Client: What stands out at this site on prefoldin subunit 4 from Torulaspora globosa?

Consultant: A leucine, sitting on a helix crowded with aspartates and glutamates.

Client: The target sequence is: MELLPQGKKNNVNVTFEDQQQINKFSKLIMRKDNLEKELSQQRQEKDYLDDVSLELELVDEDELVPYKIGAIFVHLKQSEVVEQLERDAEIVDGVIESLEAQQTELDEDIRVLKSSLYGKFGDNINLER

The starting design, a 92-residue minibinder, is: SLAEELRGIARVMIRKAEELAREFSGRPAKIFRLFARVFASIERRLEEVEEELERGEPGAEEKLEELEIKLIPFADQFEKFREKAERERAAQ

This is the structural model for those sequences.
Amino acid sequence: MELLPQGKKNNVNVTFEDQQQINKFSKLIMRKDNLEKELSQQRQEKDYLDDVSLELELVDEDELVPYKIGAIFVHLKQSEVVEQLERDAEIVDGVIESLEAQQTELDEDIRVLKSSLYGKFGDNINLER
Amino acid sequence: SLAEELRGIARVMIRKAEELAREFSGRPAKIFRLFARVFASIERRLEEVEEELERGEPGAEEKLEELEIKLIPFADQFEKFREKAERERAAQ
Repeated sequence: MELLPQGKKNNVNVTFEDQQQINKFSKLIMRKDNLEKELSQQRQEKDYLDDVSLELELVDEDELVPYKIGAIFVHLKQSEVVEQLERDAEIVDGVIESLEAQQTELDEDIRVLKSSLYGKFGDNINLER
Repeated sequence: SLAEELRGIARVMIRKAEELAREFSGRPAKIFRLFARVFASIERRLEEVEEELERGEPGAEEKLEELEIKLIPFADQFEKFREKAERERAAQ
């Protein structure tokens, strides 16, 4: 994502400030890629928690089930494990909501900067993937 | 295609689970909402696999088979739970 060599015809001047805006755009794209990766990881964790929670909910509330605490497993009542999984799921949901909000803000920043750069440089720049 | 058929099944299961979650209260409603989320996750993964198949990505067919193997037993578990929940409601 950078100026095209054709933009060097004598009618395009690239200032230091312009180069900084192009660098900013590249940094925003990198942040978007990192956000998408982190979102994917958190959504996979949420899917795992939902799968386990569903399996446990189909077991009787009073049954003892294995539960990991640190490096060891202990046996706890099904109801206690489900409550812990619900708390874990709430944390993951909060992280996902925060990342989705950041993604929405980032997409708007990218849209605005992309429009500004295309408005200034026209055909002399390619900001598309 | 198989992916389109499985997505259709998943969408039906999502709708059924959401409807039952609204019809029941307490723990059964919670479990129906959980079923809806699990079916929704499977549907999203099937959409991704469908795109991978269109691109010819290696391993996409194996992922599709894994999702089919997961979806069918969950649909059976849903029906068993639904029948249990309906029986318990009728016995009140």

How do they meet?

Consultant: All structures and outcomes here come from computer models, and none is measured. That leucine is the target's L54, with L58 a turn away. The binder's second and third helices cover the pair with L34, F35, V38, F74, Q77 and F81. Around them, binder R27, K30, R37, R44 and K70 form salt bridges to target acids.

Client: What does S41M+F81M do to the binder?

Consultant: Computed binding goes down sharply. Binder S41 hydrogen-bonds to target D47, and F81 rests against target L58. Methionine offers neither a hydroxyl nor a flat ring, but the variant has no reliable placement, so its contacts are unknown.

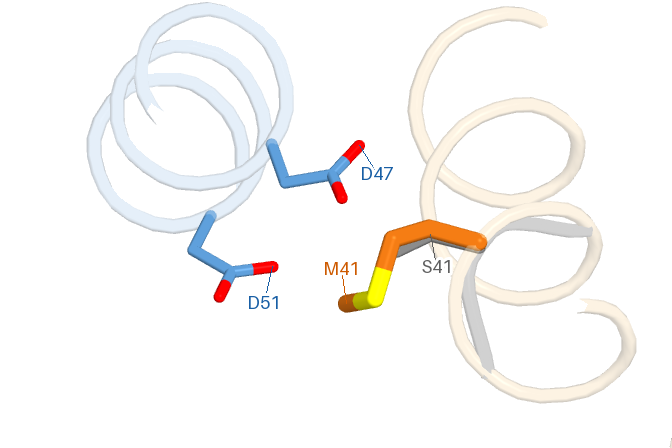
S41M near target D47 and D51, laid onto the earlier pose, with the old side chain gray, the new one orange and target residues blue. The close-ups each come from a single predicted structure, whose polar contacts are dashed; a bond that most other predictions lack is treated as absent in the text.

Client: And R27Y+F35S+F74I?

Consultant: It is a far poorer predicted binder, and its position is uncertain. Binder R27 pairs with target E57 and E61 and hydrogen-bonds to the nearby backbone; tyrosine lacks its charge. The other changes shrink side chains covering target L54. Any of these could contribute.

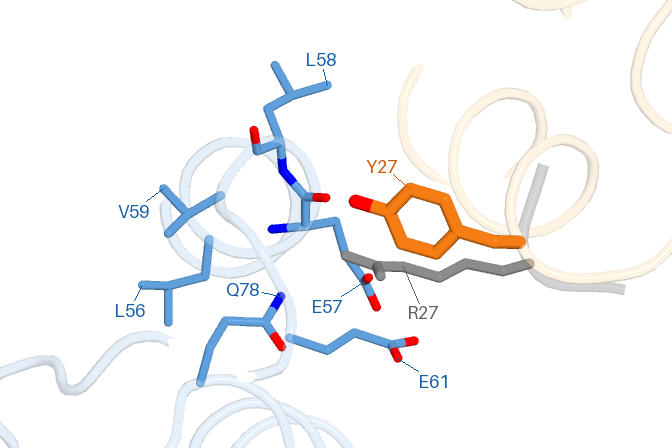
R27Y superposed on the earlier pose, near target E57, V59 and E61.

Client: What about K30E+L34G+R37M?

Consultant: That is predicted to be very harmful, and no dependable arrangement emerges. An acid replaces the lysine paired with target E57 and E86, and methionine cannot keep the salt bridge to target D50. Glycine removes the side chain lying across target D50, S53 and L54, and tends to loosen helices.

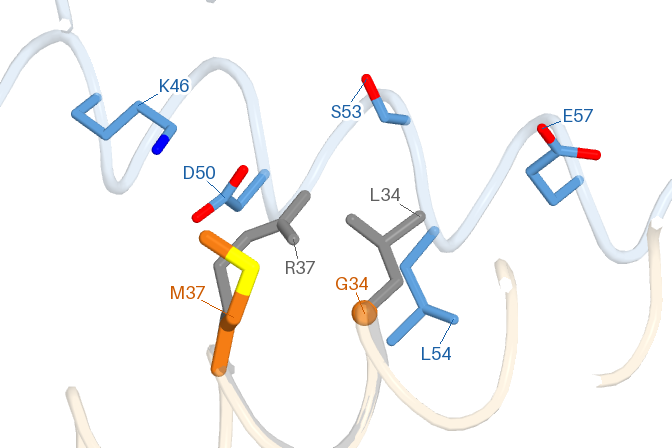
R37M and L34G laid onto the earlier pose, near target D50, S53 and L54.

Client: How does R27T+F35I+F81I fare?

Consultant: Computed binding drops a long way, with no trustworthy docking. Threonine is short and neutral where arginine reaches target E57 and E61. The isoleucines remain hydrophobic, but may cover the target's leucines less well than the rings do.

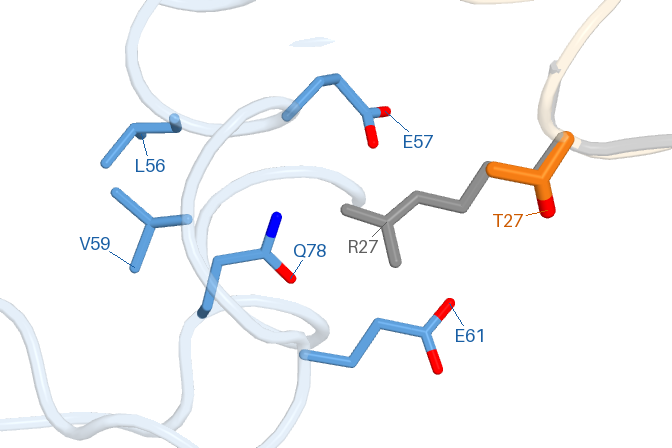
R27T overlaid on the earlier pose, beside target E57, V59 and E61.

Client: Suppose we take R27Q+K30Q+L34K.

Consultant: The result is a much poorer predicted binder that finds no settled position. Glutamines can hydrogen-bond but cannot keep the salt bridges around target E57. Lysine restores a positive charge, but beside target L54, where a nonpolar side chain probably fits better.

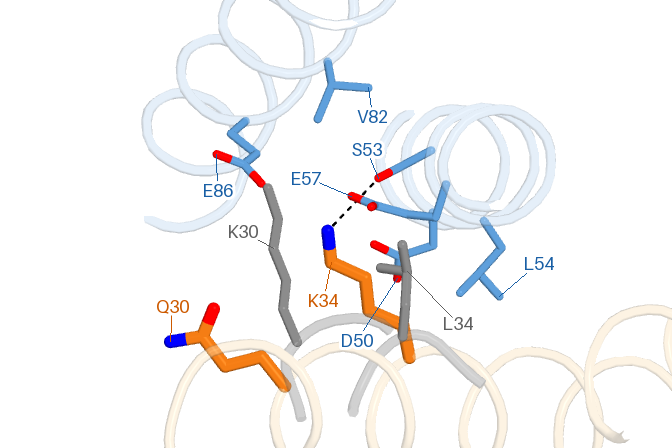
L34K and K30Q with target D50, L54, E57 and E86.

Client: What happens with K30N+R37L+V38A?

Consultant: Computed binding falls steeply, and the model cannot place the binder reliably. The changes remove charges facing target E57, E86 and D50, and trim the valine touching target D50 and L54. Their separate costs are unknown.

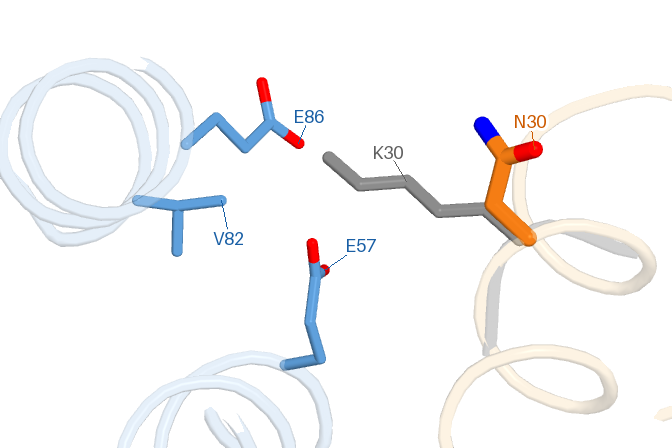
K30N laid onto the earlier pose, near target E57, V82 and E86.

Client: And A40K+F74M?

Consultant: This is predicted to be helpful and becomes the best design so far. Binder M74, on the third helix, touches target L54 as the phenylalanine does, while position 40 has no lasting target contact before or after. The contacts therefore don't explain the gain. A flexible methionine might fit better, or added positive charge might suit the acidic surface.

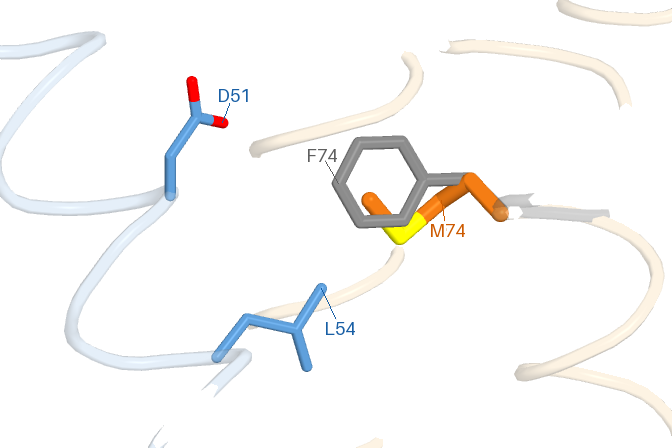
F74M beside target D51 and L54.

Client: From that design, what does I31F+V38P+Q77N give?

Consultant: A far poorer predicted binder, with no clear placement. Binder I31 lies against target E57, V38 against D50 and L54, and Q77 only grazes L58. Proline is a natural suspect because it disrupts helical hydrogen bonding, though its effect isn't isolated.

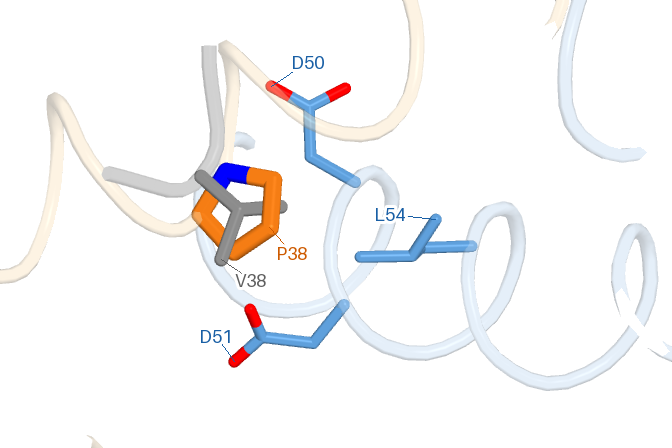
V38P superposed on the earlier pose, near target D50, D51 and L54.

Client: How about I31M+F35S+V38I+M74L?

Consultant: That combination is predicted to be strongly harmful. Binder M31 and I38 keep their predecessors' contacts, but S35 and L74 only brush target L54, suggesting that this leucine is left poorly covered. The salt bridge from binder R44 to target D47 also disappears.

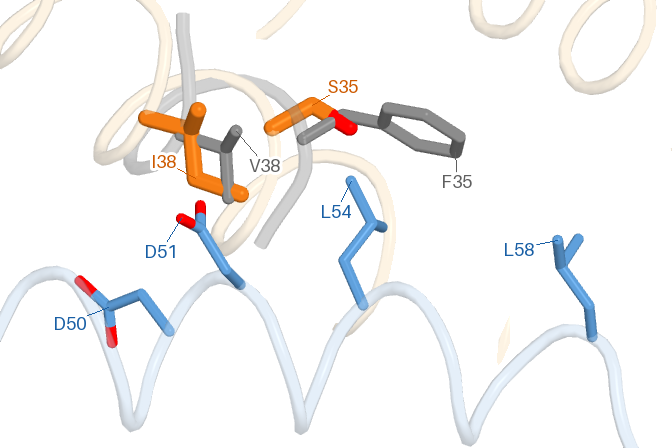
V38I and F35S with target D50, L54 and L58.

Client: What about F35H+Q77I+K80R?

Consultant: Computed binding goes up, making this the best design so far. Binder I77 sits against target L54, E55 and L58, where glutamine only skims L58. R80 also reaches that leucine, while H35 leaves it but keeps L54. Fuller coverage from the third helix plausibly helps. Meanwhile, binder R27 loses its backbone hydrogen bonds and gains a salt bridge to target E86.

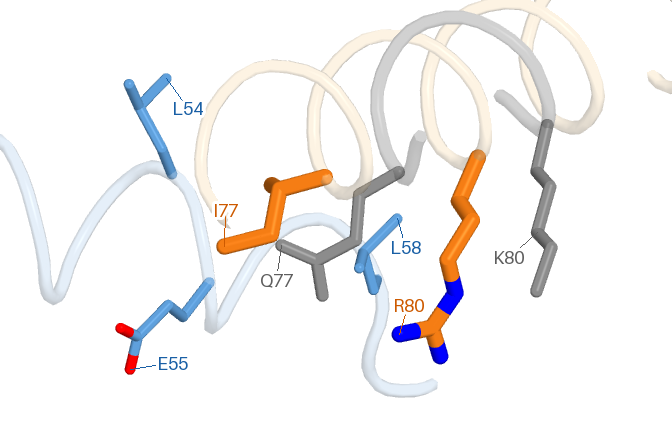
Q77I and K80R with target L54, E55 and L58.

Client: Building on that, what does R22E+A36V+S41R+K70R do?

Consultant: It is a better predicted binder, so all these changes carry forward. Binder R41 forms salt bridges to target D47 and D50, where serine hardly reaches D47, although it also nears the positive K46. Binder R70 keeps lysine's bridge to target D51 and adds D47. Positions 22 and 36 make no steady contact, so the arginines are the likelier cause: their broad charged ends can span neighboring acids.

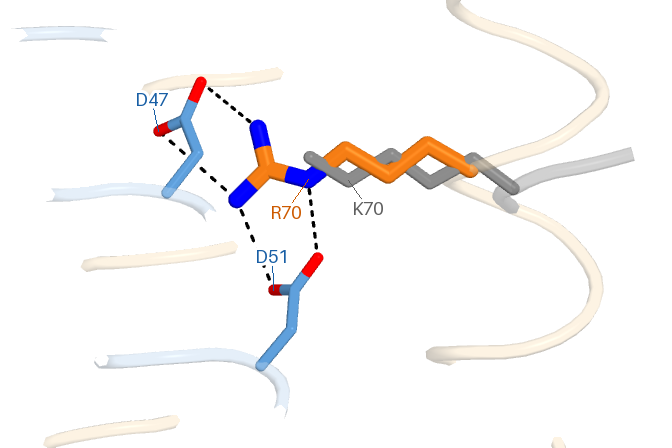
K70R beside target D47 and D51.

Client: And R41A+M74S+I77H+F81V?

Consultant: Computed binding plunges, leaving no credible arrangement. Alanine cannot bridge to target D47 and D50. Polar residues replace binder M74 and I77, both over target L54, and valine shortens the side chain touching target E57. Charge pairing and nonpolar cover probably both suffer.

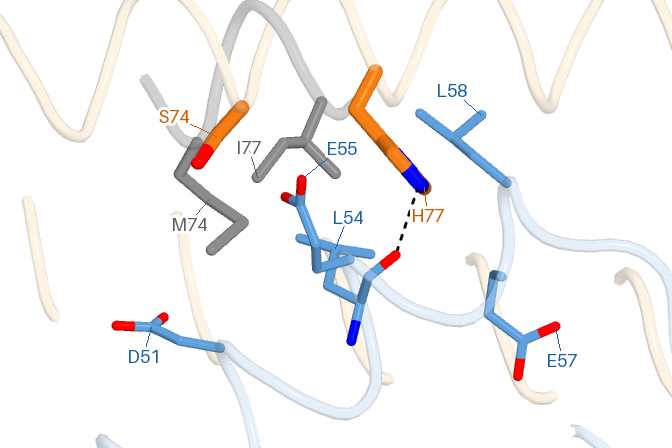
I77H and M74S with target D51, L54, E55 and L58.

Client: What comes of L34V+V38I+R80K+F81Y?

Consultant: It is predicted to be very harmful, though the contacts change little and don't fully explain why. Binder V34 keeps target L54 but loses D50, I38 and K80 retain the old partners, and Y81 adds target L58. Reshaping positions 34 and 38 together may spoil the fit around the target's L54.

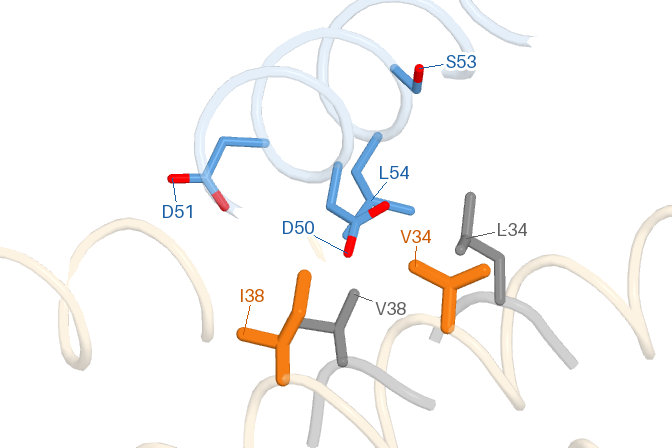
V38I and L34V with target D50, S53 and L54.

Client: Take V38Q+R70T+K84F.

Consultant: That is a much poorer predicted binder, with no dependable position. Glutamine brings a polar group beside target L54, and threonine cannot replace arginine's bridges to target D47 and D51. Phenylalanine removes another positive charge, from a lysine that lightly touches target E57 and L58.

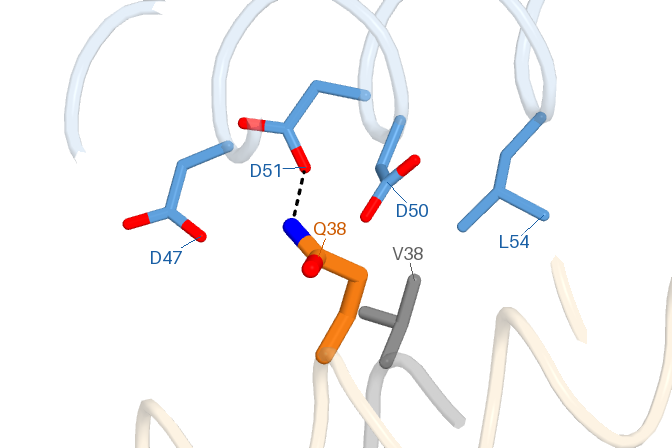
V38Q among target D47, D50, D51 and L54.

Client: How does I31F+I77M compare?

Consultant: Computed binding goes down. Binder F31 keeps target E57 and adds V82, but M77 gives up target L54, E55 and L58 for E57. Binder R27 also swaps its bridges to target E57 and E86 for one to E61. Uncovering the leucines may outweigh the new contacts.

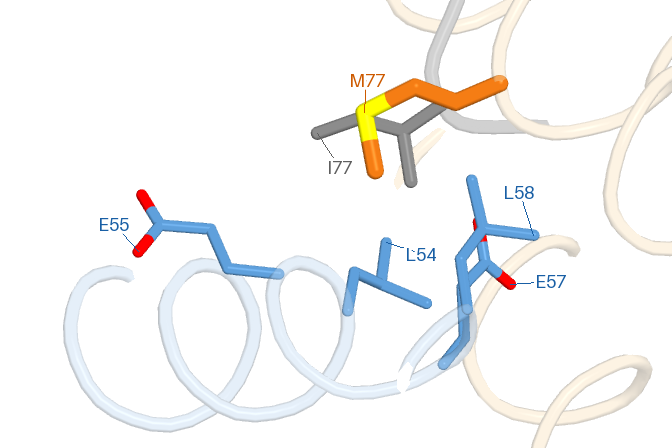
I77M with target L54, E55, E57 and L58.

Client: What about R27H+R70A+M74E+R80M?

Consultant: The set is predicted to be severely harmful, and its placement is unresolved. Mostly neutral histidine and alanine replace arginines paired with acids at opposite ends of the site. Glutamate would bring negative charge beside target D51 and L54, and methionine replaces the arginine against target L58.

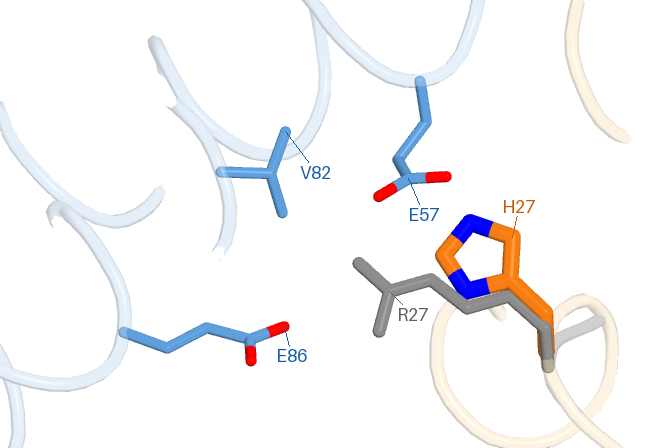
R27H overlaid on the earlier pose, near target E57, V82 and E86.

Client: And I31V+F81Y+E88K?

Consultant: Computed binding rises, and this takes over as the best design so far. Binder V31 still touches target E57, while Y81 meets both E57 and L58. The unchanged binder K84 now hydrogen-bonds to the backbone of target E57 and V59. K88 has no steady contact but may help through overall charge. F81Y also appears in a much poorer predicted binder, so it is no guarantee of a gain.

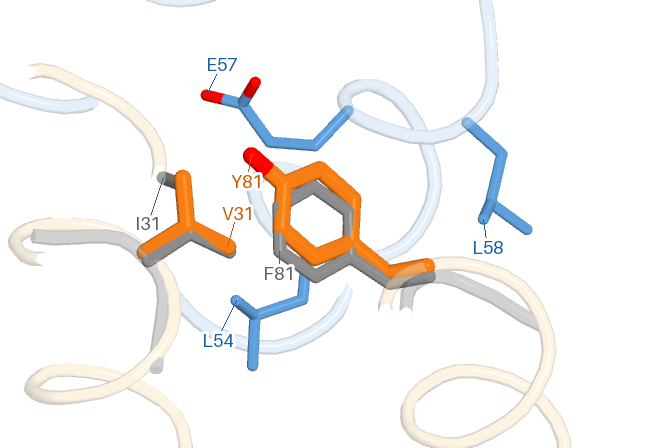
F81Y and I31V with target L54, E57 and L58.

Client: From there, what does H35F+R45S+R70K do?

Consultant: It makes a poorer predicted binder. Binder F35 touches target L54 as histidine does, but S45 loses the bridge to target D47, and K70 holds neither D47 nor D51. Binder R37 takes over target D50 from R41. Weaker pairing with the aspartates is the likely cost, and lysine seems an imperfect substitute for arginine here.

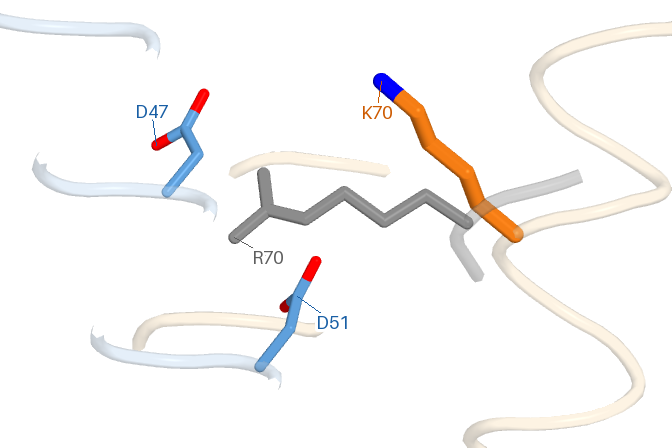
R70K beside target D47 and D51.

Client: What happens with R41E+R45Y+R80I?

Consultant: Computed binding goes far down, with no convincing placement. Glutamate might suit target K46, but it would face D47 and D50, which probably repel it. Tyrosine gives up another bridge to target D47, and isoleucine may not reach target L58 as arginine does.

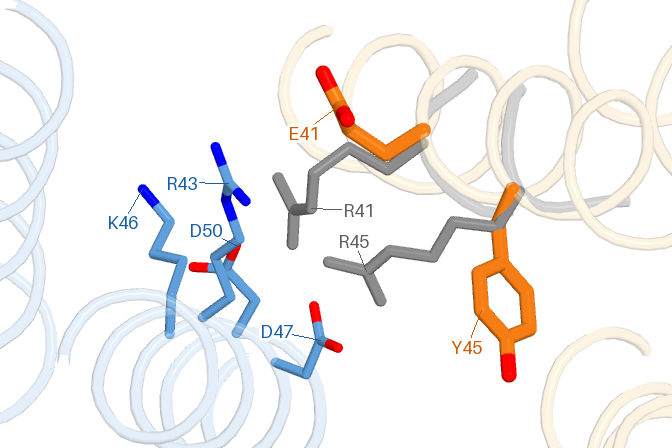
R41E and R45Y laid onto the earlier pose, near target K46, D47 and D50.

Client: Which design is best overall?

Consultant: The one completed by I31V+F81Y+E88K, which also carries A40K+F74M, F35H+Q77I+K80R and R22E+A36V+S41R+K70R. It is a far better predicted binder than the start, with a confidently modelled interface.

Its sequence is: SLAEELRGIARVMIRKAEELAEEFSGRPAKVFRLHVRVFKRIERRLEEVEEELERGEPGAEEKLEELEIRLIPMADIFERYREKAERKRAAQ

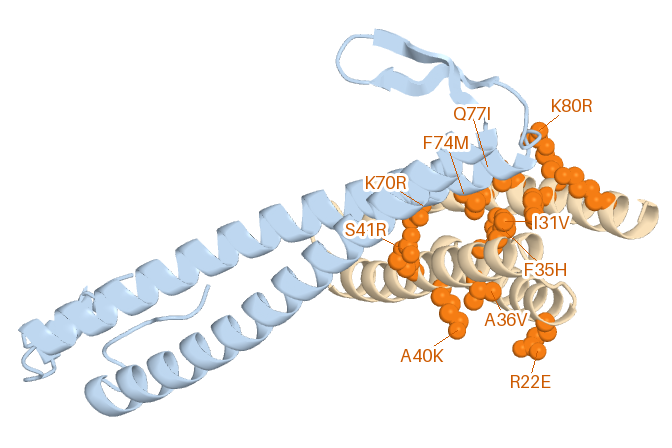
The whole final complex, with the target pale blue, the binder pale orange and side chains that differ from the start as orange spheres.

Client: So what does this target want from a binder?

Consultant: The predictions favor close, mostly nonpolar cover for its leucines, surrounded by positive charge. Binder L34, H35, V38, M74 and I77 enclose target L54, while I77, the long R80 and the aromatic Y81 cover target L58. At one end, arginines at binder 41, 45 and 70 pair with the target's cluster of D47, D50 and D51. At the other, binder R27 and K30 serve the acidic patch of target E57 and E86, the small V31 rests against E57, and K84 hydrogen-bonds to the target backbone.

The predictions disfavor acids facing those clusters, neutral replacements for the bridging residues, proline or glycine in the contact helix, and serine or glutamine beside target L54. Shape seems to matter too, since even conservative swaps at binder 34 and 38 appear only in poorer predicted binders. Every variant combines changes, so these preferences are firmer as a pattern than at any single position.